# Design review: a nanobody against Arabidopsis BUB3.3

The starting design is a 121-residue nanobody against the mitotic checkpoint protein BUB3.3 of Arabidopsis thaliana.

Target sequence: MSGDRLEFENPIEDAVSRLRFSPQSNNLLVASWDSYLRLYDVESSSLSLELNSQAALLDCCFENESTSFTSGSDGFIRRYDLNAGTVDTIGRHDDISTSIVYSYEKGEVISTGFDEKIKFWDTRQRESLVFSTDAGGAVGCVTVSGNNLVVCVDASMHIYDLRNLDEAFQSYASQVEVPIRCITSVPYSRGYAVGSVDGRVAVDFPNTSCSSEIKYSFRCHPKSRNGRLDGVCINAIEFSPCGSGTFVTGDNEGYVISWNAKSRRRLNELPRYSNSIASLAFDHTGELLAIASSHTYQDAKEKEEAPQVFIHRL

Starting nanobody: QVQLQESGGGLVQPGGSLRLSCAASGFTFSSYAMSWVRQAPGEGREWVSSISWTGKTTFYADSVKGRFTIARDNVKNTLYLLMDSLKSDDTAVYYCAKHKYGIPWARFDYWGQGTQVTVSS

Structure prediction before any mutation:
């Protein structure tokens, strides 16, 4: 296993759902099904806070250095004051809330849930919920980039223009043809990279007018060892922020693999982790990779050893 | 004390239908995802279907899609499985299972005693 293991005052007792670095610092959020939101200062190697939120946390995001949000198994959207160490609810989905992201372009928090809604929250308003629209199905994962919001429903990407939310979303069928498990924006284009439940990665370019932006797909493990690597779910996919085209994948067999999207080459593979890779995050410089070795409940055969978080230096 | 009690099983001919029920008590039923799991003679347990805590999202194993319907009544604290177009391969003990959270892909923490479904001509 590669990297420095993080230590927490309250040990992580159930799945890690999401790791996120601050866009401005090396503060790391760790959301867990054990109900704790944890903030870790990687620069000083110290835990800054742990807050019990009374529900399994399924996603988290930073608004800024002092404010973050979570989505949870009870549908509540929670706001955290990271300086005061307090938590409040700002609203609720009518079912599980699975994803939460922050849009710099709108200055709003965006959440999705099993109620098939996309909800927009602005805590600067007296009523935090400012807009709600249909997702077109049960949302599996979400990304936001500029004025585009993409929610994944089965094998399709539903693309929303944040400047014109009254119009119907654009539906784009991903090359993977099976449910999309994770998605990230390509940082140097208007493309998206997706990881599937059956071990495929696709790089898609909806609405491209650039002839050099040619979609492609591949299997992370093209050889099956006794069938164990066939259909291994890709749980996490993230681009390095440095623009080189480097991205990483994390899967249910504990592999972290780096790739270059421009050259389409496999670059490196870290030593296998003991649990599935539940989440990956680059810090804002691309010099650090946070890795969650944790079960995901996406495979009945996956190991459920104690979840751990590692910082790998690049 | 969590309790799950299945009923509605029985003997049915191929192509027939059955409706299974699971009465739940000892927990806030409307806060938890629920599933049906079955076990054929000499086989391991096989997941059949899951439903979110509100009932709005449902999941089915490929072997039962289009034939089985999962539903819940959060007022009566009851989980249902409507089984149509039954085949001999559907012969099994059917268990009601509670997920640990409102999350339909989380692990199960409690099981019922099961109800026998037998499909034979």
């Amino acid at each position: 296993m590669s990297g420095d293991r993080l230590e927490f005052e309250n040990p992580i007792e159930d799945a890690v759902s999401r790791l996120r670095f601050s866009p401005q610092s090396n503060n790391l959020l760790v959301a867990s099904w054990d109900s704790y939101l944890r903030l870790y200062d990687v620069e000083s190697s110290s835990l800054s806070l742990e807050l019990n939120s009374q529900a399994a946390l399924l996603d988290c995001c930073f608004e800024n250095e002092s404010t973050s949000f979570t989505s949870g198994s009870d549908g509540f959207i929670r706001r955290y004051d990271l300086n005061a160490g307090t938590v409040d609810t700002i609203g609720r989905h009518d079912d599980i809330s699975t994803s939460i992201v922050y849009s710099y372009e709108k200055g709003e928090v965006i959440s999705t849930g099993f109620d098939e809604k996309i909800k927009f929250w602005d805590t600067r308003q007296r009523e935090s919920l400012v807009f709600s629209t249909d997702a077109g199905g049960a949302v599996g994962c979400v990304t936001v980039s500029g004025n585009n919001l993409v929610v994944c429903v089965d094998a399709s990407m539903h693309i929303y223009d944040l400047r014109n939310l009254d119009e119907a979303f654009q539906s784009y069928a991903s090359q993977v043809e099976v449910p999309i498990r994770c998605i990230t924006s390509v940082p140097y284009s208007r493309g998206y990279a997706v990881g599937s439940v059956d071990g495929r990665v696709a790089v898609d370019f909806p609405n491209t007018s650039c002839s050099s932006e040619i979609k492609y797909s591949f299997r992370c493990h093209p050889k099956s060892r006794n069938g164990r690597l066939d259909g291994v779910c890709i749980n996490a996919i993230e681009f390095s922020p440095c623009g080189s085209g480097t991205f990483v994948t994390g899967d249910n067999e504990g592999y972290v693999i780096s790739w270059n999207a421009k050259s389409r080459r496999r670059l490196n593979e870290l030593p296998r982790y003991s649990n599935s890779i539940a989440s990956l995050a680059f810090d804002h410089t691309g010099e650090l990779l946070a890795i969650a070795s944790s079960h995901t409940y996406q495979d009945a055969k996956e190991k459920e050893e104690a979840p751990q978080v590692f910082i790998h230096r690049l | 004390q969590v309790q799950l009690q299945e009923s509605g099983g029985g003997l049915v001919q191929p192509g027939g239908s059955l409706r299974l029920s699971c009465a739940a008590s000892g927990f806030t039923f409307s806060s938890y995802a629920m599933s049906w799991v079955r076990q054929a003679p000499g086989e391991g347990r096989e997941w059949v279907s899951s439903i979110s805590w509100t009932g709005k999202t449902t999941f089915y194993a490929d072997s039962v899609k289009g034939r089985f319907t999962i539903a819940r009544d959060n007022v009566k604290n009851t989980l249902y499985l409507l089984m149509d177009s039954l085949k001999s391969d559907d012969t099994a003990v059917y268990y009601c299972a509670k997920h640990k959270y409102g999350i339909p892909w989380a692990r199960f923490d409690y099981w019922g005693q099961g109800t026998q479904v037998t499909v034979s001509s």

All structures and outcomes here are computed, not measured, with each predicted complex assessed at its interface. Numbering is sequential along each chain and follows no antibody scheme.

The nanobody engages through two loops. In CDR2, Ser52, Trp53 and Thr54 hydrogen-bond to target Asp95, while Thr57 and Phe59 lie against target Phe114. In CDR3, Tyr101, Ile103, Trp105 and Ala106 gather around target Trp33, and Lys100 and Arg107 form salt bridges with target Asp14 and Glu304, respectively.

Each variant mutates the baseline, the best nanobody so far, and is compared with it.

## Tyrosine 101 to glutamine, arginine 107 to tyrosine

This CDR3 variant ranks far worse and is dropped. In the baseline, Tyr101 hydrogen-bonds to target Asp14 and rests on target Trp33 and Ala56, while Arg107 meets target Tyr297 and Glu304. The variant cannot be placed reliably, so its contacts are unknown. Losing either the ring at 101 or the charge at 107 could be responsible.

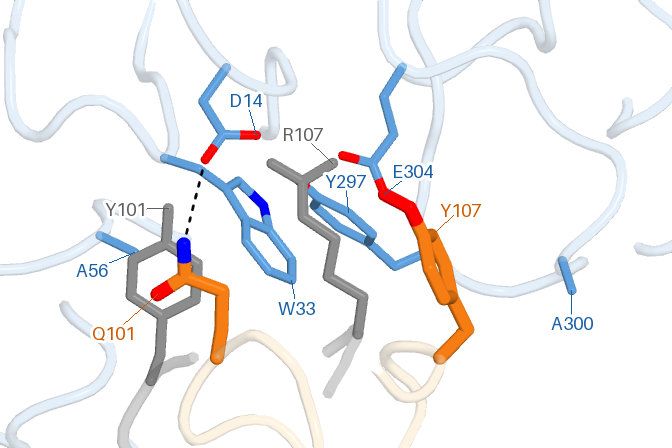
Tyrosine 101 to glutamine and arginine 107 to tyrosine near target Trp33 and Glu304, with old side chains gray, new ones orange and target residues blue. These views use one predicted model apiece and draw its polar contacts as dashes; some don't hold up in repeat predictions, and the text doesn't count them.

## Lysine 100 to asparagine, tryptophan 105 to phenylalanine

The modelled interface probably deteriorates, and the baseline stands. Neutral Asn100 only grazes target Asp14, where lysine forms a salt bridge. Trp105 spans target Trp33, Phe114 and Tyr297, whereas the smaller phenylalanine just brushes the last of these. Either CDR3 loss may contribute.

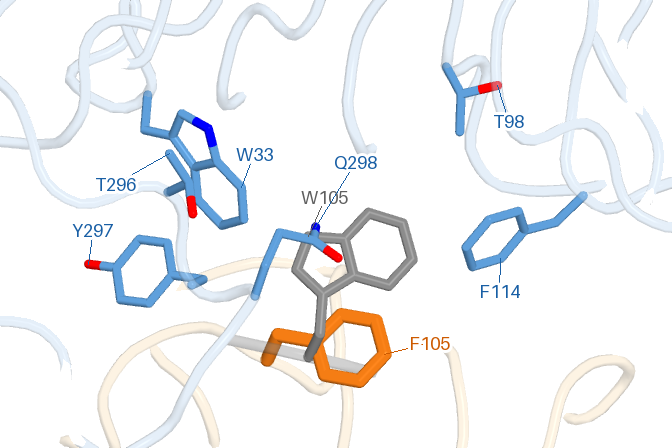
Tryptophan 105 to phenylalanine among target Trp33, Phe114 and Tyr297.

## Serine 52 to threonine, threonine 54 to serine

This CDR2 pair ranks far better and becomes the baseline. Both positions keep their hydroxyls and their hydrogen bonds to target Asp95. Thr52 adds packing against target Asp95 and Ile96, and Ser54 gains a hydrogen bond to the backbone of target Asp94. Moving a methyl group may help the loop fit this acidic patch, though this variant cannot separate the two mutations.

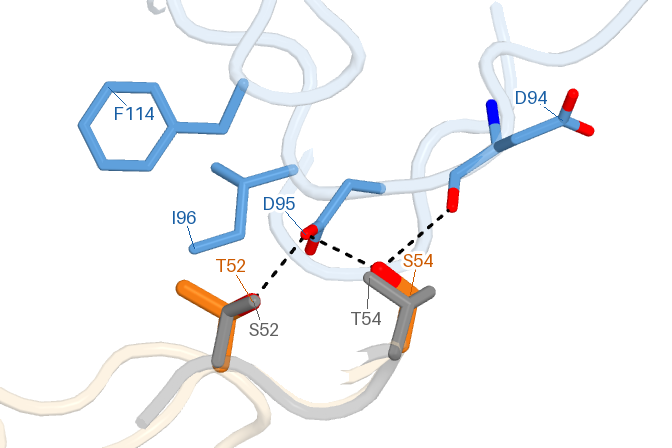
Serine 52 to threonine and threonine 54 to serine beside target Asp94, Asp95 and Ile96.

## Serine 54 to asparagine, isoleucine 103 to asparagine

These mutations are computed to be strongly unfavorable and are discarded. Asn54 keeps the bond to the backbone of target Asp94, but both it and binder Thr52 lose their hold on target Asp95. In CDR3, Asn103 still touches target Ser73 and Ile96 but gives up target Trp33 and Leu58. A polar amide plausibly suits that hydrophobic surface poorly, although the disrupted CDR2 bonds could matter as much.

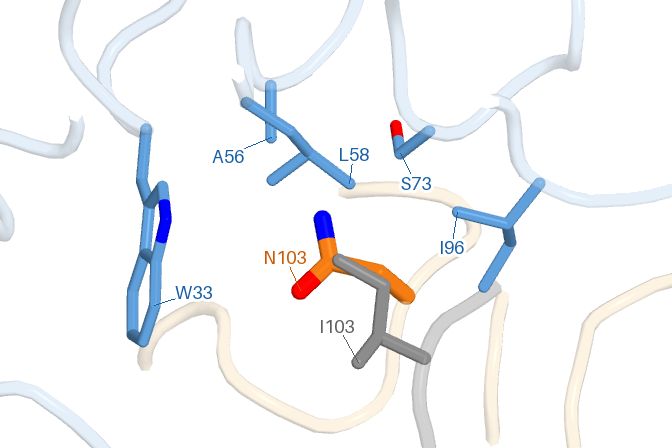
Isoleucine 103 to asparagine among target Trp33, Leu58, Ser73 and Ile96.

## Threonine 52 to serine, alanine 106 to methionine

The variant outperforms the baseline in silico and replaces it. The restored Ser52 sheds threonine's packing but still bonds to target Asp95. Ala106 only skims target Trp33 and Tyr297, whereas Met106 forms a backbone-to-backbone hydrogen bond with the latter. That bond needs no methionine side chain, so any benefit from it may reflect a shift in CDR3.

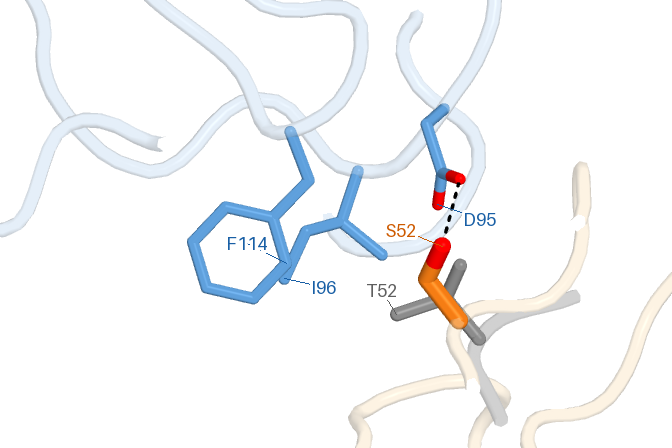
Threonine 52 to serine beside target Asp95, Ile96 and Phe114.

## Phenylalanine 27 to glycine, threonine 57 to valine

This pair is expected to reduce affinity and is not kept. Valine preserves threonine's packing against target Phe114 and Ala138, but it has no hydroxyl, and the hydrogen bond to that phenylalanine's backbone disappears. Position 27, in CDR1, makes no stable target contact either way, so its share is unclear.

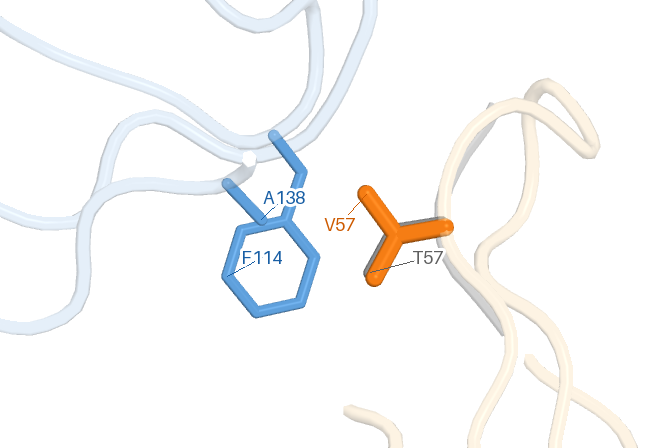
Threonine 57 to valine beside target Phe114 and Ala138.

## Threonine 57 to isoleucine, arginine 107 to lysine

The result ranks slightly worse, leaving the baseline in place. Ile57 loses the bond to the backbone of target Phe114 but reaches target Glu116. Lys107 retains arginine's salt bridges with target Asp14 and Glu304 while losing touch with target Trp33. The conserved charge and added packing may limit the cost.

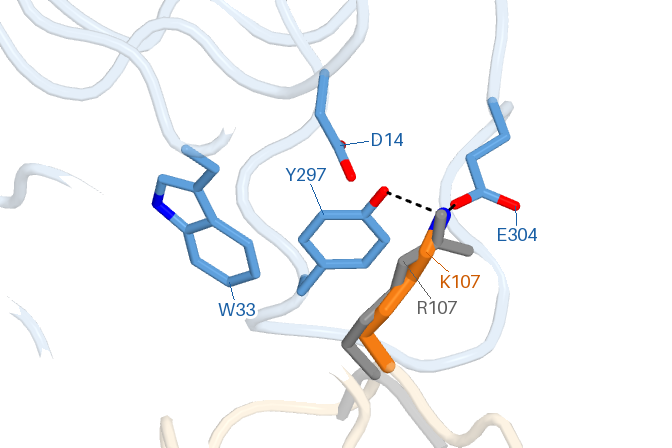
Arginine 107 to lysine among target Asp14, Trp33, Tyr297 and Glu304.

## Phenylalanine 27 to glycine, threonine 57 to isoleucine, arginine 107 to lysine, tyrosine 110 to histidine

Together these underperform in silico and are set aside. Ile57 again trades its hydrogen bond for packing. Lys107 holds target Tyr297 and Glu304, but loses target Asp14 and Trp33 as well as the hydrogen bond to that tyrosine. Positions 27 and 110 make no lasting contacts that would explain their part.

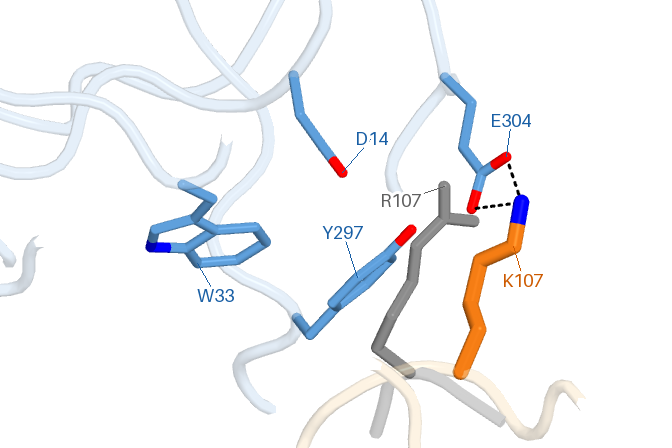
Arginine 107 to lysine, with target Asp14, Trp33, Tyr297 and Glu304.

## Lysine 65 to arginine, methionine 106 to alanine

The ranking is essentially unchanged, so the baseline stays. Framework position 65 has no steady contact with the target. Ala106 gives up the backbone bond to target Tyr297 and settles against target Trp33, suggesting that methionine is dispensable. This variant differs from the start only by Ser54 and Arg65, which points to Ser54 as the likely source of much of the earlier gain.

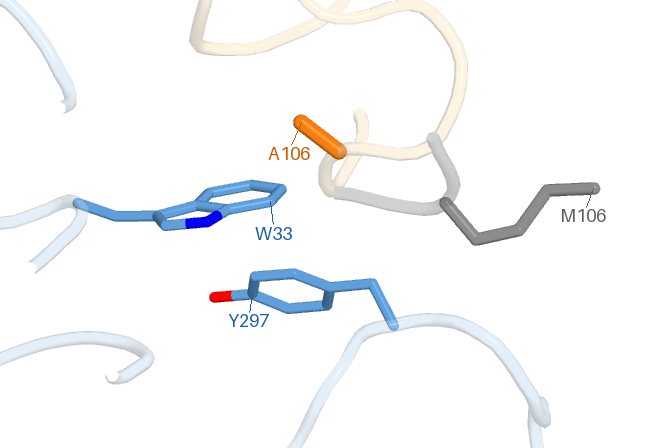
Methionine 106 to alanine near target Trp33 and Tyr297.

## Methionine 106 to alanine, arginine 107 to lysine

This combination is computed to be about neutral and is not adopted. Ala106 again exchanges the backbone bond for contact with target Trp33. Lys107 has fewer partners than arginine but keeps the packing against target Tyr297 and the salt bridge to target Glu304, which may be enough here.

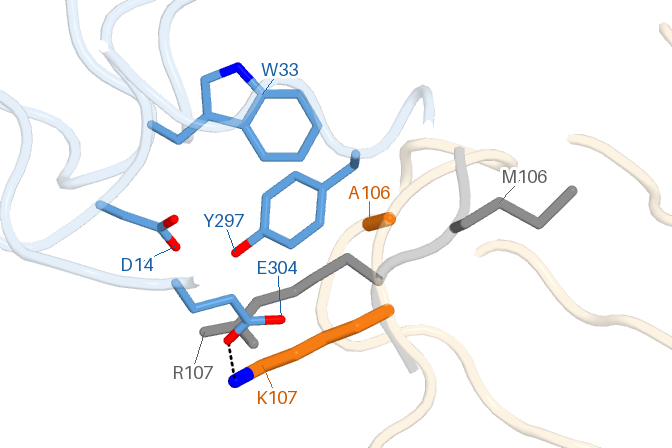
Methionine 106 to alanine and arginine 107 to lysine near target Trp33, Tyr297 and Glu304.

## Phenylalanine 27 to glycine, methionine 106 to alanine, arginine 107 to lysine

The modelled interface improves slightly, and all three mutations enter the baseline. Ala106 and Lys107 make the same contacts as in the previous variant, while binder Ser52 and Lys56 gain packing against target Phe114. Only Gly27 distinguishes the two variants, yet it has no stable target contact to explain the gain. It also appears in two unfavorable combinations, so any benefit seems indirect and dependent on context.

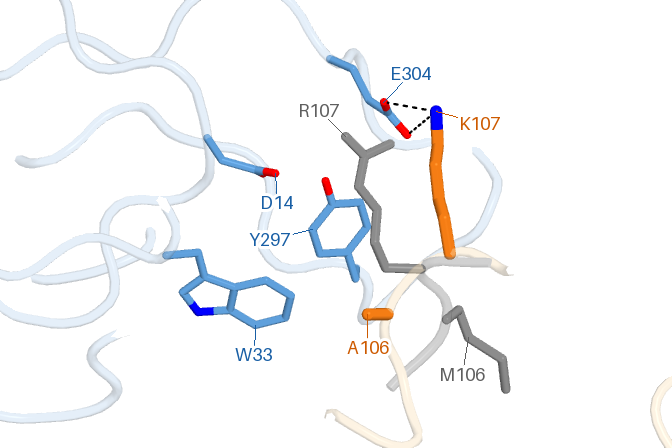
Methionine 106 to alanine and arginine 107 to lysine, with target Asp14, Trp33, Tyr297 and Glu304.

## Threonine 57 to isoleucine, tyrosine 110 to histidine

The variant ranks about level with the baseline, which is retained. Ile57 loses the bond to the backbone of target Phe114 but adds contact with target Glu116 and Ala138, perhaps an even trade. His110, at the end of CDR3, is no more engaged than the tyrosine it replaces.

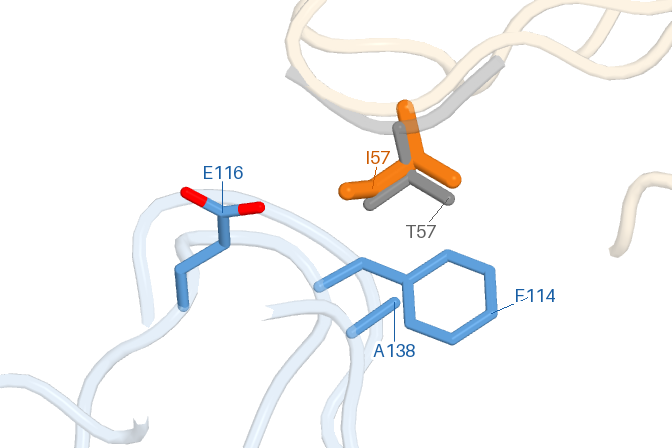
Threonine 57 to isoleucine beside target Phe114, Glu116 and Ala138.

## Proline 104 to phenylalanine

This single CDR3 mutation is expected to reduce affinity sharply and is rejected. Phe104 keeps proline's contact with target Phe114 and adds target Ile96, but binder Ser52, Lys56 and Phe59 all lose their packing against target Phe114. The bulky ring may crowd them out, and the loop may also need proline's rigidity.

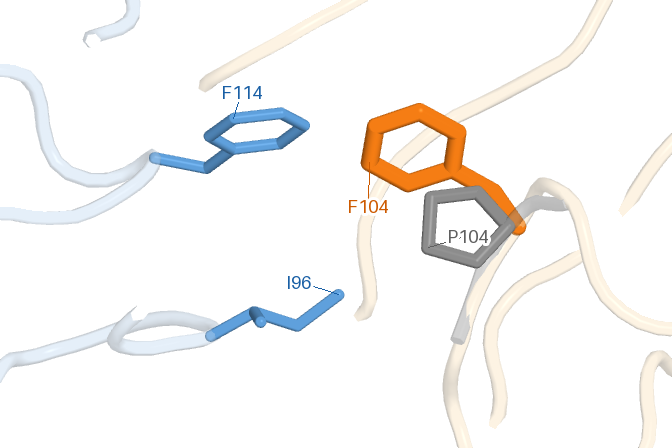
Proline 104 to phenylalanine beside target Ile96 and Phe114.

## Serine 54 to tyrosine, glycine 55 to asparagine

The modelled interface deteriorates greatly, and neither mutation is kept. Tyr54 lies against target Asp94 and Asp95 without serine's hydrogen bonds to the latter, and Asn55 loses glycine's faint contact there. The missing bonds are a plausible cause, though replacing a flexible glycine could also strain CDR2.

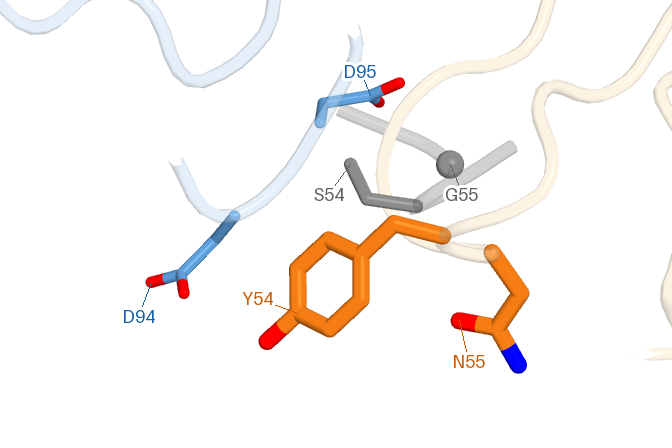
Serine 54 to tyrosine and glycine 55 to asparagine beside target Asp94 and Asp95.

## The final design and what BUB3.3 favors

The best design carries phenylalanine 27 to glycine, threonine 54 to serine and arginine 107 to lysine. It ranks far better than the start, and its interface is predicted with confidence.

Final nanobody: QVQLQESGGGLVQPGGSLRLSCAASGGTFSSYAMSWVRQAPGEGREWVSSISWSGKTTFYADSVKGRFTIARDNVKNTLYLLMDSLKSDDTAVYYCAKHKYGIPWAKFDYWGQGTQVTVSS

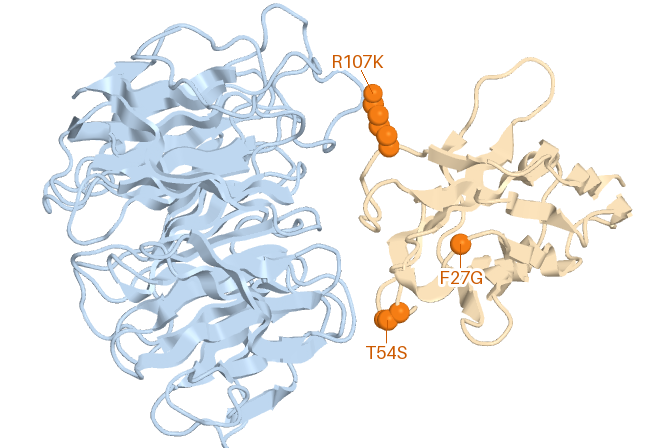
The final complex, with the target pale blue, the binder pale orange and side chains that differ from the start as orange spheres.

In CDR2, the predictions favor small hydroxyl side chains at 52 and especially 54, bonded to target Asp95, with Trp53 packed alongside. Binder Lys56, Thr57, Phe59 and Pro104 share target Phe114. Threonine is the safer choice at 57, although isoleucine can be tolerated.

In CDR3, they favor aromatic and hydrophobic residues around target Trp33: Tyr101, Ile103 and probably Trp105, though each is mutated only alongside another position. Alanine suffices at 106, and either lysine or arginine at 107 supplies a positive charge for target Glu304.

The clearest thing to avoid is a bulky ring in place of Pro104. The paired mutations also argue against larger residues at 54 that lose the bonds to target Asp95, polar amides at 101 or 103, and removing the charge at 107.